Student: The target is a bacterial Bro-N domain-containing protein.

Target sequence: METINEKSLVIFETFRIRRHYDEEAEIWYFSVIDIVAALIDQQDFKKAQSYWTTLKHRLKKEGSEIVTKCDKLKMLSADEKKYLTDVADVETILRLVQLTVADLLVY

Starting minibinder: GINLEDPEIRKVVEEIYELADKEAIKKYGKKPKTYPPYVEKEENGKIILIILRFQDTDEEFKVEILMKADIEGSNESILEALKEFKEELKKLVQ

Computed backbone of the complex, before any changes:
Amino acid sequence: METINEKSLVIFETFRIRRHYDEEAEIWYFSVIDIVAALIDQQDFKKAQSYWTTLKHRLKKEGSEIVTKCDKLKMLSADEKKYLTDVADVETILRLVQLTVADLLVY
Amino acid sequence: GINLEDPEIRKVVEEIYELADKEAIKKYGKKPKTYPPYVEKEENGKIILIILRFQDTDEEFKVEILMKADIEGSNESILEALKEFKEELKKLVQ
Repeated sequence: METINEKSLVIFETFRIRRHYDEEAEIWYFSVIDIVAALIDQQDFKKAQSYWTTLKHRLKKEGSEIVTKCDKLKMLSADEKKYLTDVADVETILRLVQLTVADLLVY
Repeated sequence: GINLEDPEIRKVVEEIYELADKEAIKKYGKKPKTYPPYVEKEENGKIILIILRFQDTDEEFKVEILMKADIEGSNESILEALKEFKEELKKLVQ
């Protein structure tokens, strides 16, 4: 008998992350909101956006360098239109992942 | 966080990464870039244990949740959850 659901075990859920290669800097930039959506297991873009907006505000208030290392790029969305989107390099994304996990502890 | 200084936890996590690498190579032809950090303790003594896999492929970049577990937080519970996941992962690569 497998009682994995009692512990909410999830195995192999995949989220696609938009990215952009900056040829001059030779750096890949990744959509922050796509990462946030993956971390909170949220398929609803509006809910993921709200979460990121709140987290970004907290990080700004705390003086976190994560926010200063985020940039904005116009990226194609699901409706095939381009919108200004917060992006970050891999190092910054990894730091954000750590903070997002810690933020879940508030609940 | 998860105490990776615990020798048993560290060993199981390393074994999980080895199995996950094999699964990624089988599935995508490449090792993953990294396995980002795991969860912290919740205020109610519960933890959310997450193992992510950052995977570059020829077509796209993916973030995969390998494991996400909502458990009562102790090193013993963490180790039990990790061992359970390791056994499930073994089944996928066999």

All structures and outcomes here come from computation, not experimental measurement.

Does the E64P variant, altered in the binder's third strand, lose affinity for the target?

Tutor: The start has no reliable pose, so Glu64's contacts are unknown. Yes, affinity is predicted to fall, and the start remains the running best. The variant cannot be placed reliably either. Losing glutamate may matter, and proline generally suits strands poorly.

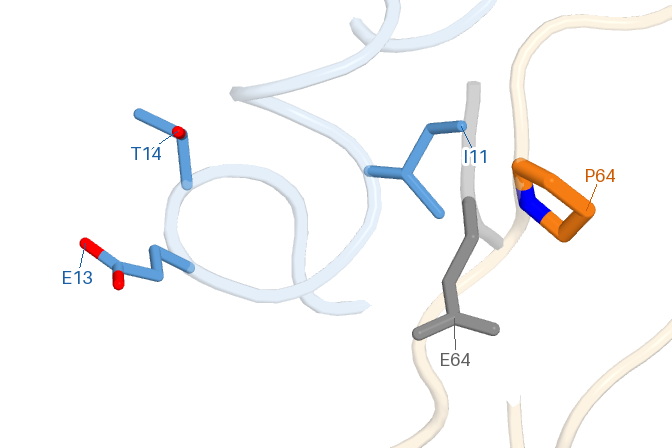
E64P near target Ile11, Glu13 and Thr14, with the old side chain gray, the new one orange and target residues blue. Dashes in these pictures mark polar contacts in a single prediction; the text follows the consensus of the predictions, so the two can differ.

Student: How does T34V, in a binder loop, rate for binding?

Tutor: Thr34's contacts are likewise unknown. The mutation is predicted to help, and this variant becomes the running best. A credible pose appears, with Val34 grazing target Leu94. Replacing a hydroxyl with a methyl may suit that greasy neighbor, though so light a contact explains little.

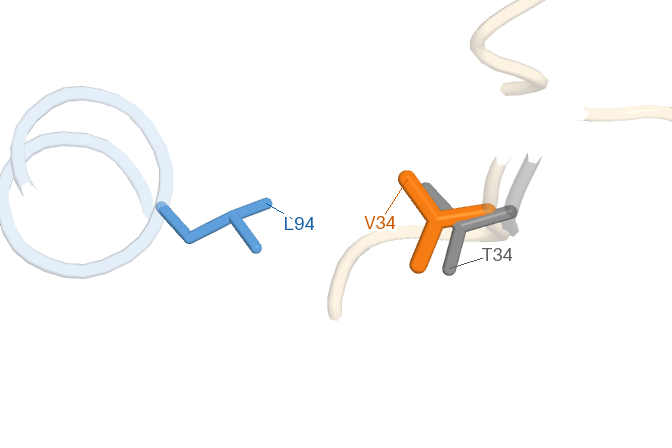
T34V beside target Leu94.

Student: Binder Lys33, in the same loop, brushes target Val90. Would K33L compromise the hold?

Tutor: Unlikely; the modelled hold stays about the same, and the mutation is not kept. Leu33 finds no lasting partner, while binder Phe54 settles against target Leu94 without evident benefit.

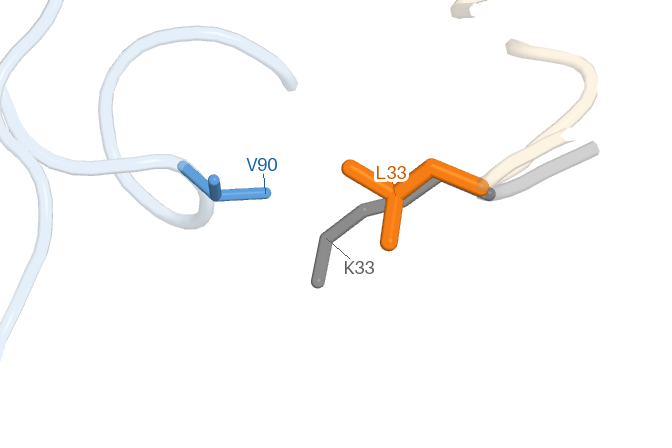
K33L beside target Val90.

Student: Binder Glu23, in the first helix, rests on target Phe12, and binder Asp70, in the third strand, skims target Lys7 and Ser8. Does E23Y+D70H lose affinity?

Tutor: Yes, the predicted loss is large, so the T34V variant stays. The pose becomes uncertain, and neither mutation can be blamed separately.

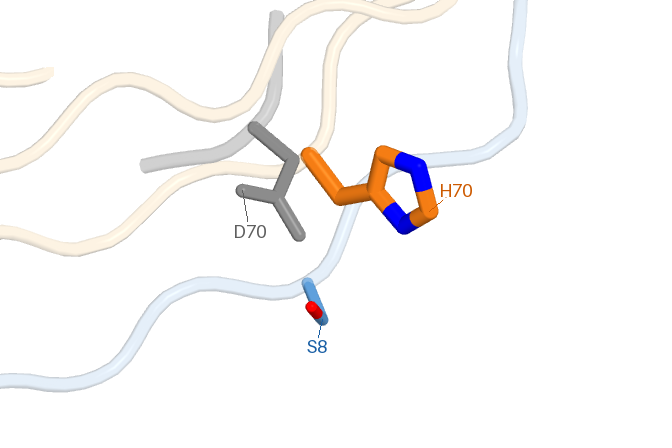
D70H beside target Ser8.

Student: Binder Ala69, in the third strand, just reaches target Ser8. How would you rate A69S?

Tutor: Most likely harmful, by the prediction, so it is dropped. No dependable pose remains to explain why; perhaps a hydroxyl is unwelcome where a plain methyl sat.

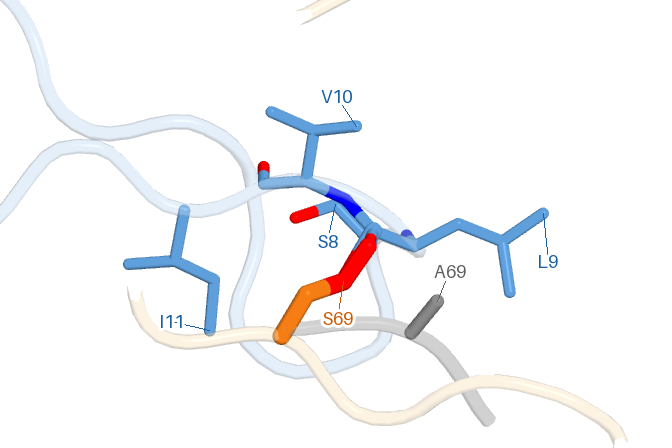
A69S with target Ser8, Leu9, Val10 and Ile11.

Student: Binder Glu40, in the first strand, has no consistent target contact. Would E40L loosen the hold?

Tutor: Probably not; the computed hold is about the same, and the running best stands. Leu40 lies against target Leu105, and binder Lys41 hydrogen-bonds to the backbone of target Ile40. Added contacts do not always improve a design.

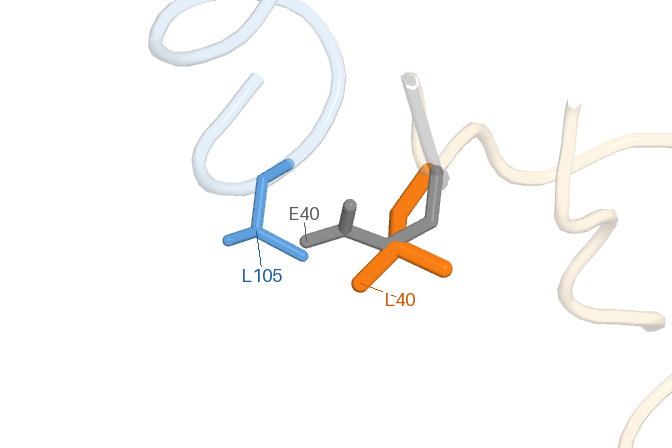
E40L beside target Leu105.

Student: Back to binder Asp70, lightly touching target Lys7 and Ser8. Does D70Q lose affinity?

Tutor: Yes, predicted affinity drops, and the mutation is set aside. The pose is again unresolved. Both variants lacking Asp70 suffer, so its negative charge may be useful near target Lys7.

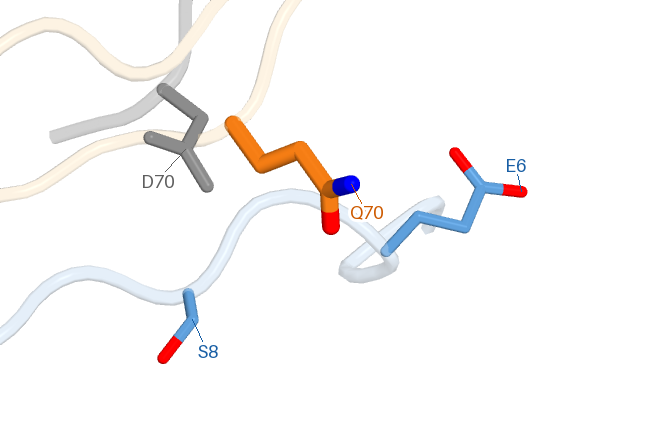
D70Q with target Glu6 and Ser8.

Student: Binder Phe85, in the second helix, leans on target Ile11. Rate F85Q.

Tutor: It is expected to harm binding and is not kept. The binder no longer has a clear placement. A polar amide probably cannot replace the ring's hydrophobic packing, against the target or within the binder.

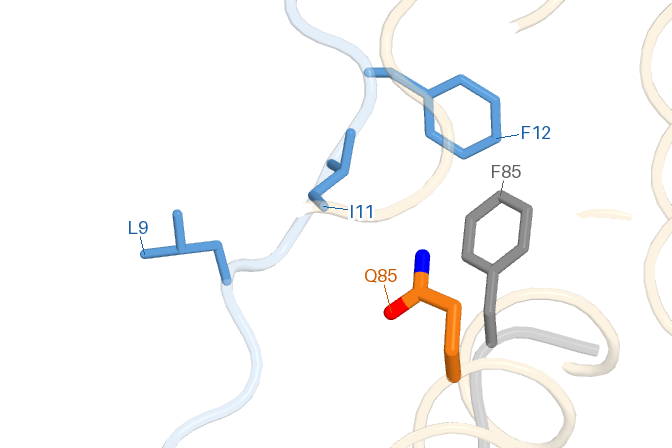
F85Q with target Leu9, Ile11 and Phe12.

Student: In the running best, binder Glu64 lies against target Thr14. Would E64V compromise the hold?

Tutor: Yes, a weaker hold is predicted, so Glu64 stays. The variant's contacts cannot be trusted. Since strand-friendly valine loses as proline did, glutamate's length or charge may be what counts.

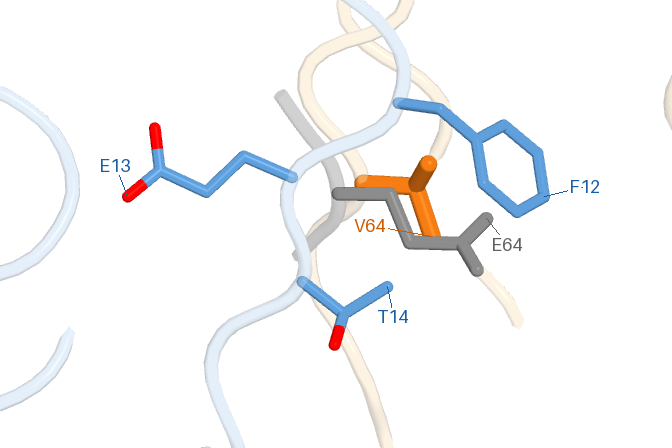
E64V with target Phe12, Glu13 and Thr14.

Student: Binder Arg53, in the second strand, grazes target Phe12. Binder Val63, in the third, shares a backbone hydrogen bond with target Phe15 and touches target Ile17 and Ala38. Does R53Q+V63A lose affinity?

Tutor: Yes, modelled affinity declines, and the pair is discarded. With no reliable pose and both mutations made together, the cause stays open.

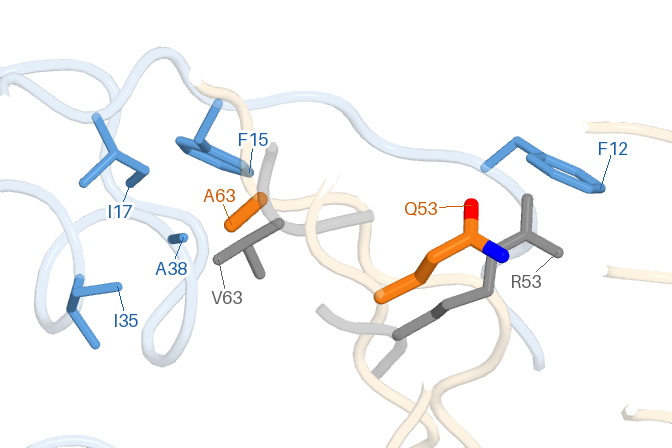
R53Q+V63A with target Phe12, Phe15, Ile17, Ile35 and Ala38.

Student: Binder Ile50, in the second strand, has no regular target partner, while binder Leu92, in the second helix, sits on target Phe12. How does I50R+L92V rate?

Tutor: Beneficial, according to the prediction, and both join T34V in the running best. The pose shifts: Arg50 hydrogen-bonds to the backbone of target Leu39, Val92 meets target Ser8 and Leu9, and binder Ile65 and Lys68 now cover target Phe12. A long hydrogen-bond donor and a smaller helix side chain may allow better seating, but their shares cannot be separated.

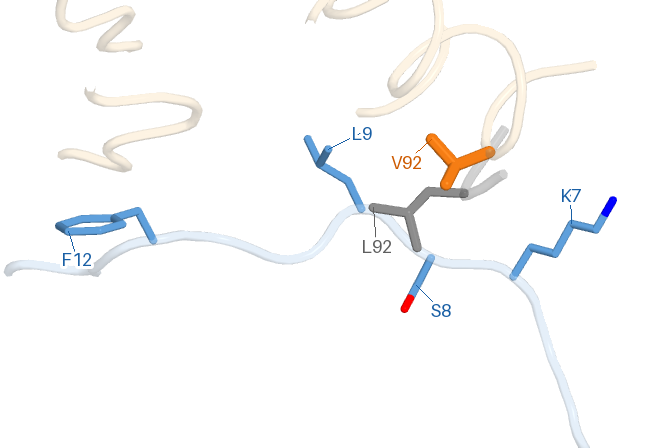
L92V with target Lys7, Ser8, Leu9 and Phe12.

Student: Binder Glu43, in a loop, makes no persistent target contact. Would E43S weaken the hold?

Tutor: Unlikely; the hold is predicted to tighten, and E43S is carried forward. Ser43 has no stable partner in this variant either, so the contacts do not explain the gain.

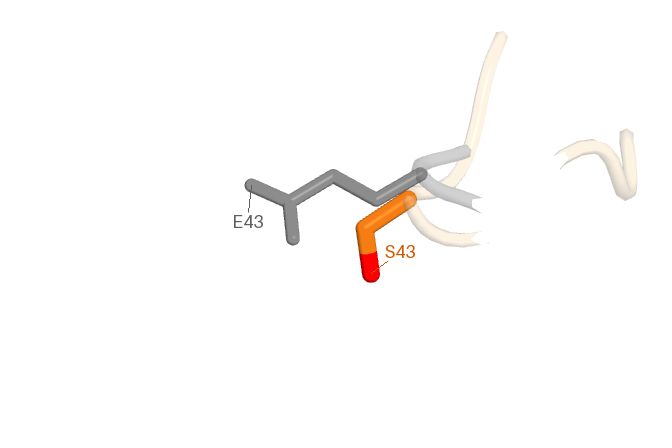
E43S, with the old binder laid onto the new pose and no target residue close enough to draw.

Student: Binder Asp56, in the second strand, forms a salt bridge with target Arg19. Binder Phe61, in the third, pairs backbones with target Ile17 and presses against target Ile17, Arg19 and Phe30. Does D56G+F61I lose affinity?

Tutor: Yes, predicted affinity falls sharply, and neither is kept. Gly56 loses the bridge, and Ile61 gives up the backbone pairing, touching target Phe30, Ile35, Val90 and Ile93 in a shifted pose. Binder Leu52 gains target Leu39, and binder Glu59 gains target Arg19 and Trp28, but binder Glu23, Val34 and Arg50 lose contacts. The charge pair and strand pairing probably anchor this region, though neither mutation is tested alone.

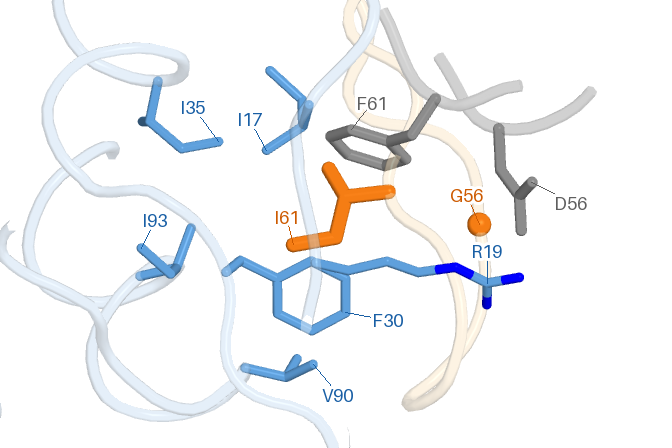
D56G+F61I with target Ile17, Arg19, Phe30, Ile35, Val90 and Ile93.

Student: Binder Val63 still bonds to the backbone of target Phe15 and touches target Ile17 and Ala38. Rate V63A alone.

Tutor: Strongly beneficial in the prediction, making this the running best. Ala63 keeps the bond and target Ile17 but releases target Ala38. Binder Tyr35 now meets target Val97, and binder Tyr38 nestles against target Leu39, hydrogen-bonding to its backbone. Binder Val34 and Pro37 leave target Leu94 and Val101, and binder Arg50 loses a bond to the backbone of target Ala38.

The smaller side chain may let the tyrosines settle in. The loss with R53Q+V63A could therefore reflect either R53Q or that earlier design's different sequence and pose.

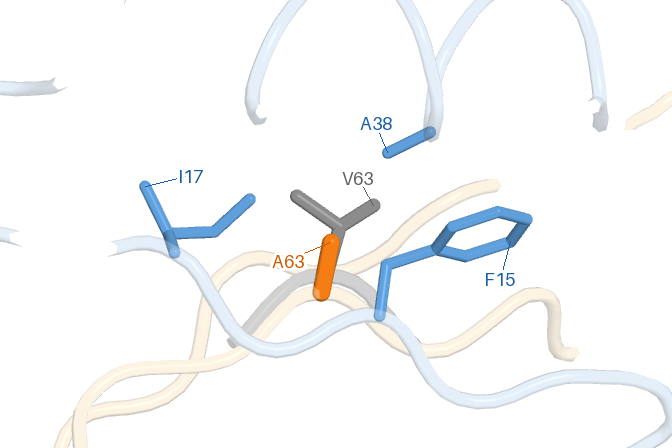
V63A with target Phe15, Ile17 and Ala38.

Student: Binder Val39, in the first strand, contacts target Leu105. Would V39S compromise the hold?

Tutor: Yes, the computed hold weakens, so Val39 stays. Ser39 has no lasting contact, binder Tyr38 leaves target Leu104, and binder Lys41 loses both its backbone bond to target Leu104 and its packing against target Tyr107. Valine, hydrophobic and well suited to strands, probably steadies this whole stretch.

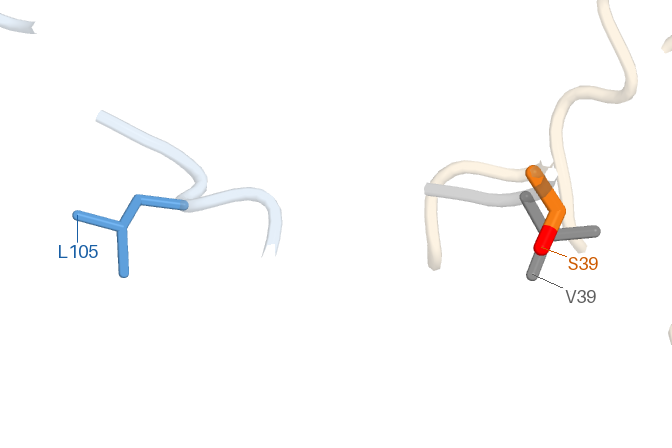
V39S beside target Leu105.

Student: Binder Arg53 now only brushes target Leu9 and Ile11. Does R53F lose affinity?

Tutor: Yes, a large loss is predicted, and Arg53 is retained. Phe53 makes no sustained target contact, and binder Lys68 comes off target Phe12. These small changes hardly explain so much, but both variants replacing Arg53 lose, hinting at an indirect role for its charge or reach.

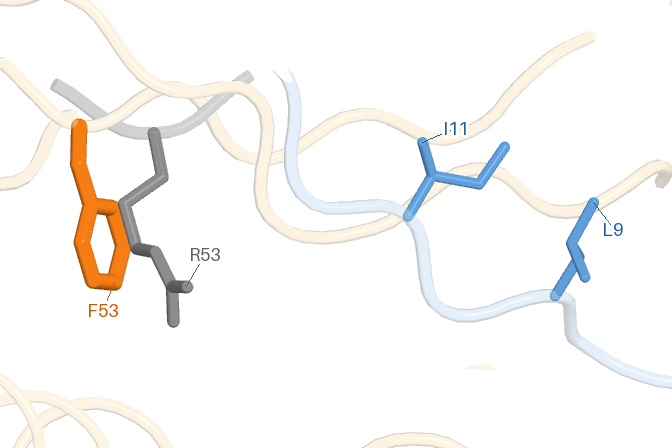
R53F with target Leu9 and Ile11.

Student: Which design is best overall?

Tutor: The one carrying T34V+E43S+I50R+V63A+L92V, which is predicted to bind far better than the start and has a confidently modelled interface.

Final sequence: GINLEDPEIRKVVEEIYELADKEAIKKYGKKPKVYPPYVEKESNGKIILRILRFQDTDEEFKAEILMKADIEGSNESILEALKEFKEELKKVVQ

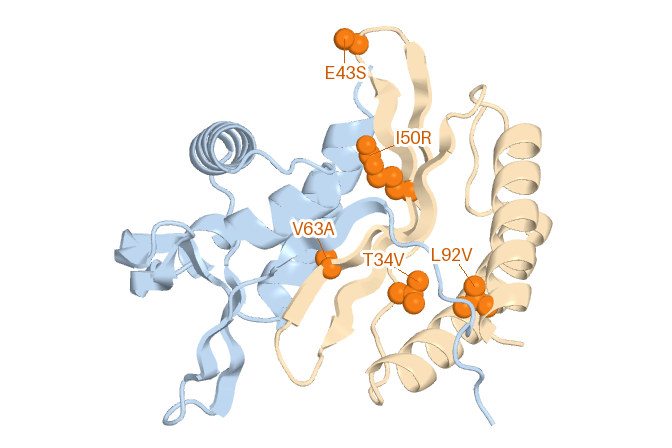
The whole final complex, with the target pale blue, the binder pale orange and side chains that differ from the start as orange spheres.

Student: What does this target want from a binder?

Tutor: The predictions favor strand pairing, with binder Phe61, Ala63 and Ile65 bonding to the backbone of target Ile17, Phe15, Glu13 and Phe12. In this setting, position 63 does best small.

They also favor hydrophobic cover for the target's helices: binder Tyr35, Tyr38 and Val39 over target Val97, Val101, Leu104 and Leu105, and binder Leu52 and Phe54 over target Ile35, Ala38 and Leu39. Binder Leu89 and Val92 cover target Leu9 in a loop. Complementary charges complete the interface, pairing binder Asp56 with target Arg19, binder Arg50 and Lys68 with target Asp41, and binder Lys26 with target Glu6.

On the binder, the predictions argue against polar replacements for Val39, Ala69 or Phe85, changing Asp56 and Phe61 together, and removing the charges of Arg53, Glu64 or Asp70, however modest their contacts look.